# An antibody Fv against an anti-sigma factor antagonist

The starting design is an antibody Fv that sits across the helices and a neighboring acidic loop of an anti-sigma factor antagonist from Actinomycetota. All structures and outcomes here are computed predictions, not laboratory measurements.

Target: MPLTTTSTSTADSVVITLVGDLDAAGAPILADDVERALQRDVKRLVLDLNELNYLSSAGLRQLVYAQQKMNDDVQIVLVGANTRVAQTIRLVGFDQSVVMTDQLPE

Starting design: VH: QVQLVQSGAEVKKPGASVKVSCKASGYTFTSYYINWMRQAPGQGLEWMGWIRPANGETKYADKFQGRVTFTLDTSISTAYMELSRLRSDDTAVYYCARSAAPTTSFTYWGQGTLVTVSS VL: DVVMTQSPLSLPVTLGQPASISCRSSQSLQDLIGINKLHWYLQKPGQSPQLLIYKASSRASGVPDRFSGSGSGTDFTLKISRVEAEDVGVYYCMQNPQLTATFGQGTKLEIK

Binder residues are marked VH or VL, and unmarked residues belong to the target. Numbering is sequential along each chain.

CDR-H3 spans the site, meeting D72 and D73 in the acidic loop as well as Q96 and S97. CDR-H1 hydrogen-bonds around K43, R44 and Q75, while CDR-L1 covers a hydrophobic patch of V64, V92 and F94. Each mutant is made from the current lead, the best design so far, and compared with it.

## The light chain and the helices

VL K37 hydrogen-bonds to S97, and VL Q98 grazes Q96. If you try VL K37→R with VL Q98→Y, what do you expect for binding?

Prediction: Essentially no change. Arginine keeps the bond to S97, and tyrosine stays at the fringe of Q96. Either long, basic side chain seems able to serve S97. Neither mutation is kept.

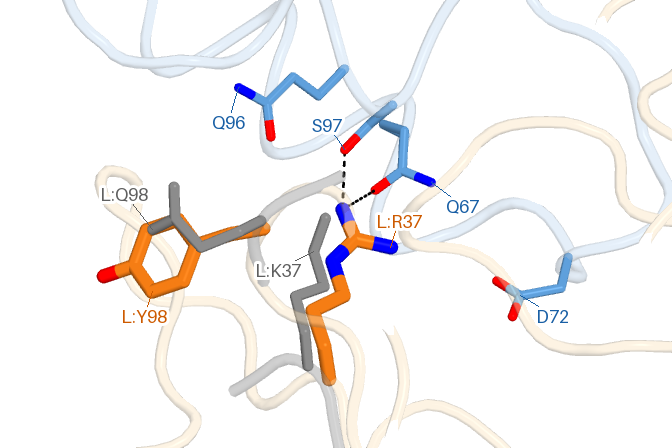
VL K37→R and VL Q98→Y near Q67, D72, Q96 and S97, with old side chains gray, new ones orange and target residues blue. Only one of the repeated predictions is pictured each time, with dashes for its possible hydrogen bonds; the description keeps to bonds found in a majority of the models.

VL I33 rests on V64, V92 and F94, and VL I35 on V64 and Q68. Is VL I33→M with VL I35→L an improvement over the current lead?

Prediction: No, it is on par, and the lead stands. Methionine trades F94 for L60, while leucine keeps the old partners. The patch appears to accept several shapes of aliphatic side chain.

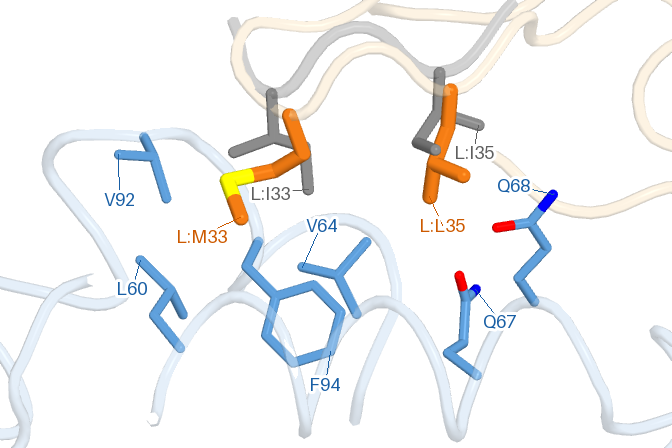
VL I33→M and VL I35→L beside L60, V64, Q68, V92 and F94.

## The heavy chain and the polar surface

VH A101 lies against S97, while VH E57 has no lasting target contact. VH E57→D with VH A101→G: good idea or bad idea?

Prediction: Neither, really. Modelled binding holds steady, and the pair is dropped. Glycine only brushes Q96. VH Y33 gains a hydrogen bond to the Q96 backbone, while VH T103 loses its backbone-to-backbone bond there. These and other shifts may cancel out.

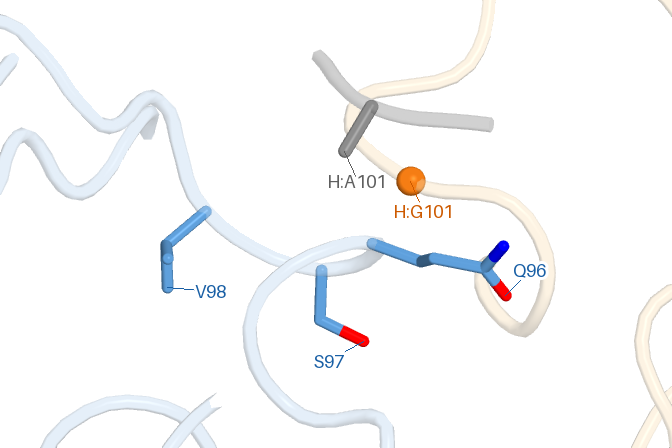
VH A101→G beside Q96, S97 and V98.

VH T104 touches D72, and VH Y108 leans on D73. What would you anticipate from VH T104→I with VH Y108→N?

Prediction: About the same binding, so the lead is unchanged. Isoleucine reaches both D72 and S97, but asparagine leaves the interface. D73 loses its salt bridge to VH R98 and its hydrogen bond to VH T107. Added packing, including VH A100 against Q75, may compensate.

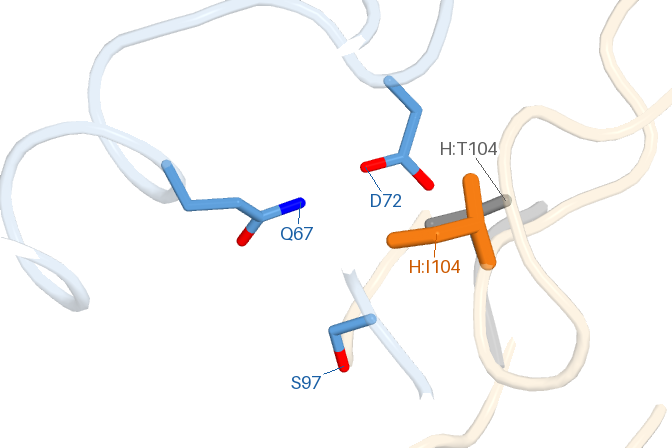
VH T104→I among Q67, D72 and S97.

VH Y32 hydrogen-bonds to the backbone of K43 and D73 and lies against Q75. Does VH Y32→R improve on the current lead?

Prediction: No, it comes out level and is set aside. Arginine keeps the backbone bonds and adds a salt bridge to D73, but gives up the Q75 packing and brings its positive charge near R44. Those gains and costs plausibly balance.

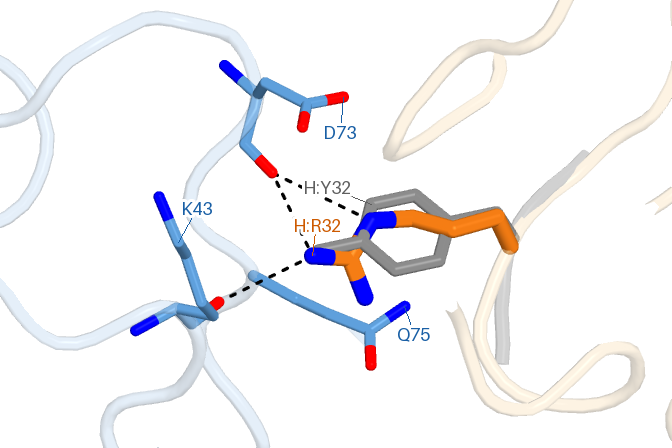
VH Y32→R beside K43, D73 and Q75.

## The hydrophobic contacts

VH R52 skims V99 and M100, and VL I33 covers V64, V92 and F94. Is VH R52→F with VL I33→L a good idea or a bad one?

Prediction: A good idea. Predicted affinity rises, and this mutant becomes the current lead. Phenylalanine settles against V99, and leucine keeps the partners that isoleucine had. A nonpolar ring probably suits valine better than a charged group does, but neither mutation is tested alone, so the credit belongs to the pair.

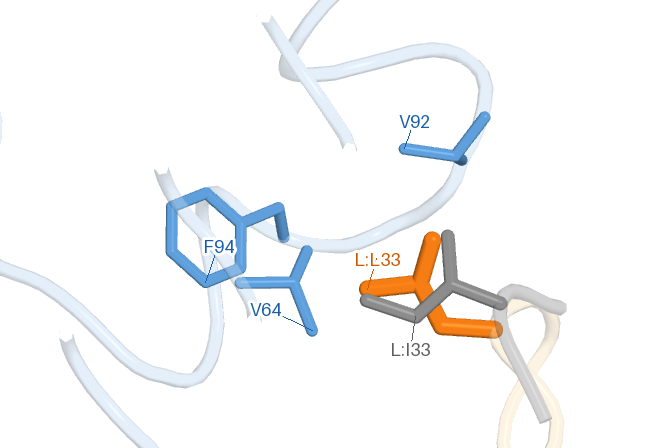
VL I33→L against V64, V92 and F94.

## The acidic loop and Q75

In this lead, VH Y32 still bonds to the K43 and D73 backbone and rests on Q75. If you try VH Y32→R here, what do you expect?

Prediction: An improvement, and arginine is carried forward. It retains the backbone bonds and now both packs against Q75 and hydrogen-bonds to it, although S97 loses its bonds to VH T103 and VL K37. The fit to Q75 may explain why a mutation that is neutral in the starting design helps in this one.

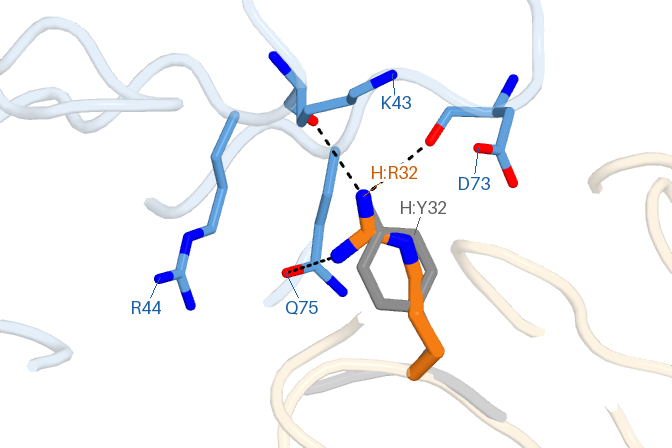
VH Y32→R among K43, R44, D73 and Q75.

VH R32 now holds Q75 and the K43 and D73 backbone, while VH S105 hydrogen-bonds to D72 through its backbone and its hydroxyl. Is VH R32→Y with VH S105→A better than the current lead?

Prediction: No, it is a large step backward, and both mutations are discarded. Tyrosine resumes its earlier contacts. Alanine touches D72 and keeps the backbone bond, but has no hydroxyl to offer the carboxylate. The drop exceeds what arginine had gained, which suggests that the serine hydroxyl matters too.

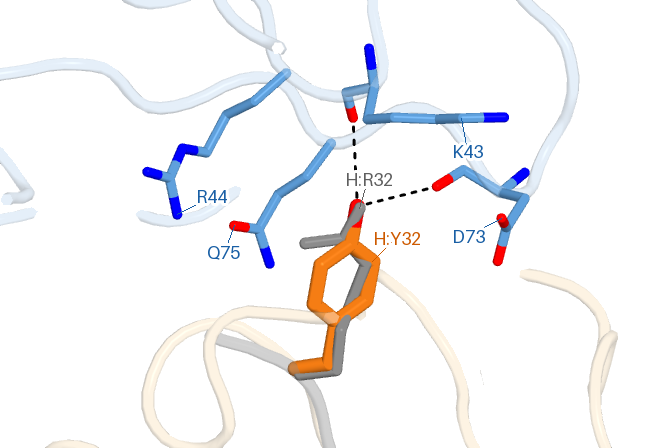
VH R32→Y among K43, R44, D73 and Q75.

## CDR-L3 and the surroundings of D73

VL T100, in CDR-L3, makes no consistent contact with the target. VL T100→P: good or bad for binding?

Prediction: Good. Computed affinity rises, and proline joins the current lead. It also stays off the target, but VH A101 gains contact with V98, VH P102 meets Q96, and VL K37 regains S97, while VL L99 lets go of Q96. Proline restricts the backbone, so it may act by shaping how the neighboring loops sit.

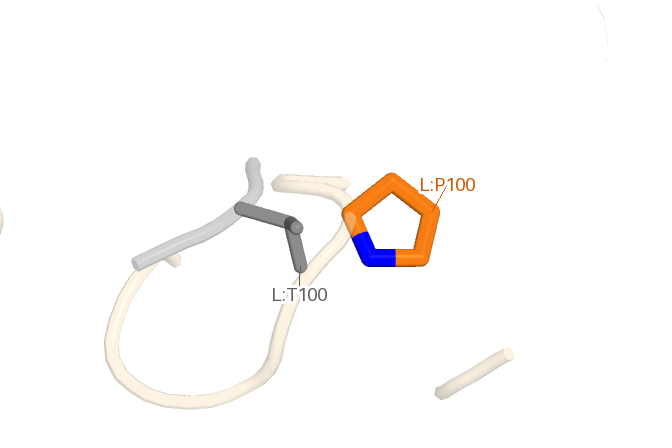
VL T100→P, with no target residue near enough to show.

VH S31 bonds to Q75 through its backbone, and VH R32 engages K43, D73 and Q75. What outcome do you anticipate for VH S31→Y with VH R32→N?

Prediction: A decline, so the lead stays. Tyrosine keeps the backbone bond and reaches P105, but asparagine scarcely meets Q75. The salt bridge from VH R98 to D73 disappears, as do the VH A100 contacts with D73 and Q75. Asparagine is probably too short to replace arginine, though tyrosine may share the blame.

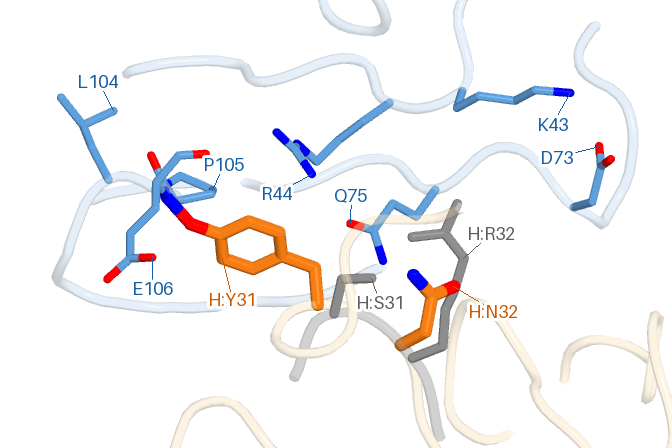
VH S31→Y and VH R32→N near K43, R44, D73, Q75 and P105.

VH Y108 lies against D73, and VL H39 just reaches D72. Does VH Y108→D with VL H39→G improve on the current lead?

Prediction: No, it is a step backward and is not kept. Aspartate places a negative charge beside D73, which loses its bond to VH T107, and glycine is out of contact. Repulsion is a plausible cause, since neutral asparagine at VH 108 is tolerated in an earlier pair. Removing the histidine could also contribute.

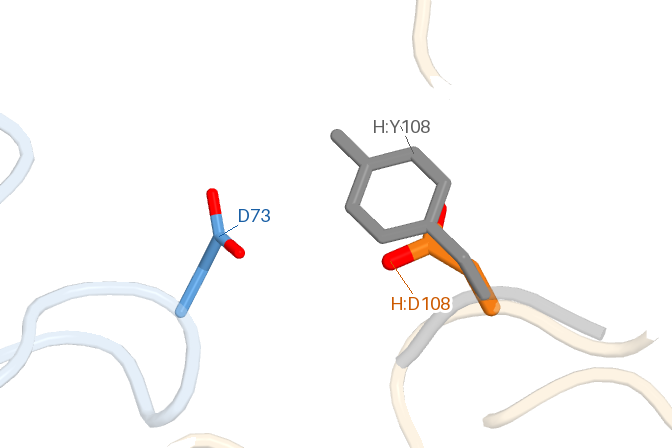
VH Y108→D beside D73.

VL P97, in CDR-L3, has no regular partner on the target. Is VL P97→L a good idea or a bad one?

Prediction: Neither. Expected binding holds steady, and proline stays. Leucine finds no partner either. VL K55 loses a salt bridge to D72, apparently at little cost.

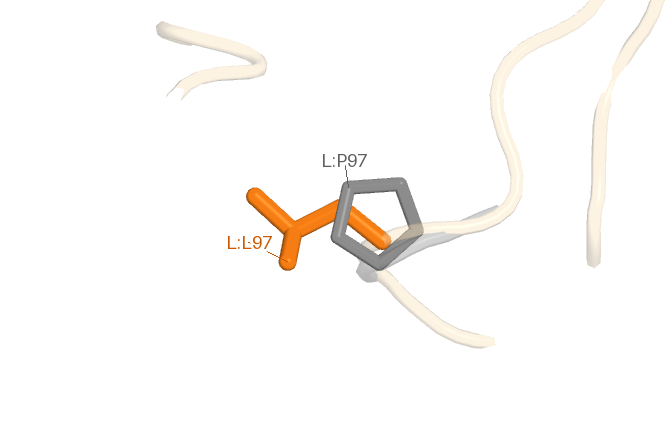
VL P97→L, with no target residue within drawing distance.

## The rim of CDR-H1 and CDR-H2

VH T30 has no stable target contact, and VH Y33 only grazes V99. If you try VH T30→N with VH Y33→L, what happens to binding?

Prediction: It declines, and the pair is rejected. Neither new residue holds on to the target, and the contacts do not explain the loss. The tyrosine ring might support nearby loops, but its effect is not isolated.

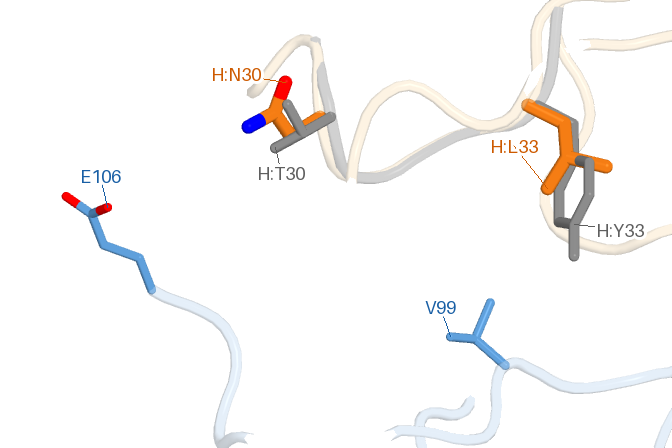
VH T30→N and VH Y33→L with V99 and E106.

VH T30 remains free of steady contacts in the current lead. Is VH T30→R alone an improvement?

Prediction: No, it is on par, so threonine remains. Arginine forms no lasting contact. This tolerance hints that the previous decline comes from VH Y33→L, although asparagine and arginine need not behave alike.

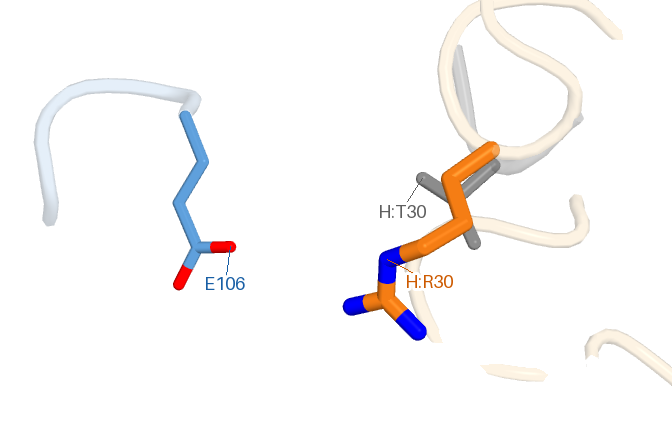
VH T30→R with E106.

VH N55, in CDR-H2, does not reliably touch the target. VH N55→T: good idea or bad idea?

Prediction: Neither, really. Modelled binding is about the same, and the mutation is left out. Threonine also stays unengaged, so exchanging these small polar residues probably changes little.

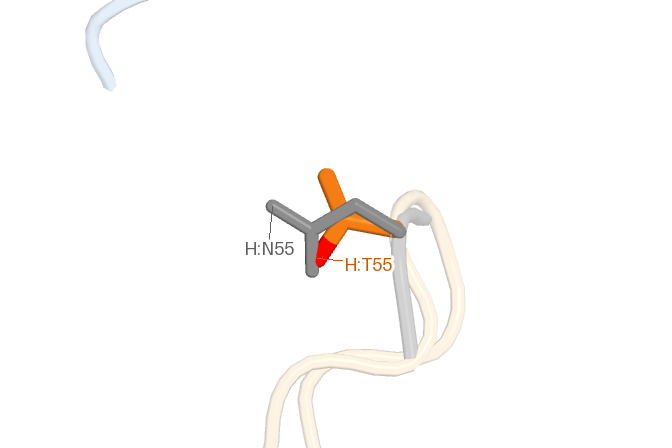
VH N55→T, with no target residue close enough to appear.

## The whole interface

The best design is the lead that takes up VL T100→P, and it also carries VH Y32→R, VH R52→F and VL I33→L. It is predicted to bind far better than the starting design, and its interface is modelled with confidence.

Final design: VH: QVQLVQSGAEVKKPGASVKVSCKASGYTFTSRYINWMRQAPGQGLEWMGWIFPANGETKYADKFQGRVTFTLDTSISTAYMELSRLRSDDTAVYYCARSAAPTTSFTYWGQGTLVTVSS VL: DVVMTQSPLSLPVTLGQPASISCRSSQSLQDLLGINKLHWYLQKPGQSPQLLIYKASSRASGVPDRFSGSGSGTDFTLKISRVEAEDVGVYYCMQNPQLPATFGQGTKLEIK

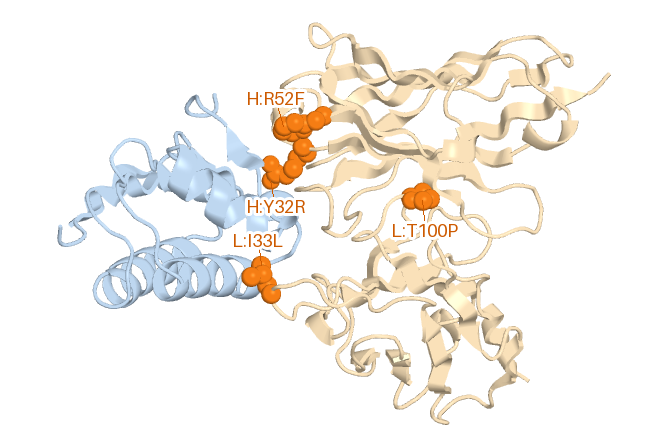
The final complex, with the target pale blue, the binder pale orange and side chains that differ from the start as orange spheres.

## What this target wants from a binder

The predictions favor hydrogen-bond donors and positive charge around the acidic loop. VH S105 and VH T107 offer hydroxyls to D72 and D73, while VH R98 and VL K55 supply salt bridges, though each bridge is lost in a mutant that holds level. At VH 32, a long donor reaches the K43 and D73 backbone, and arginine is preferred in the background where it also engages Q75.

Nonpolar side chains suit the hydrophobic surfaces: an aliphatic residue at VL 33 for V64, V92 and F94, and phenylalanine at VH 52 for V99, with leucine and phenylalanine favored as a pair. VH 101 to 103 lie along Q96, S97 and V98, an arrangement that proline at VL 100 may support indirectly. Either lysine or arginine at VL 37 can bond to S97.

The predictions argue against an acid at VH 108 beside D73, a short side chain at VH 32, and loss of the VH S105 hydroxyl or the VH Y33 ring, although each of these warnings comes from a paired mutation.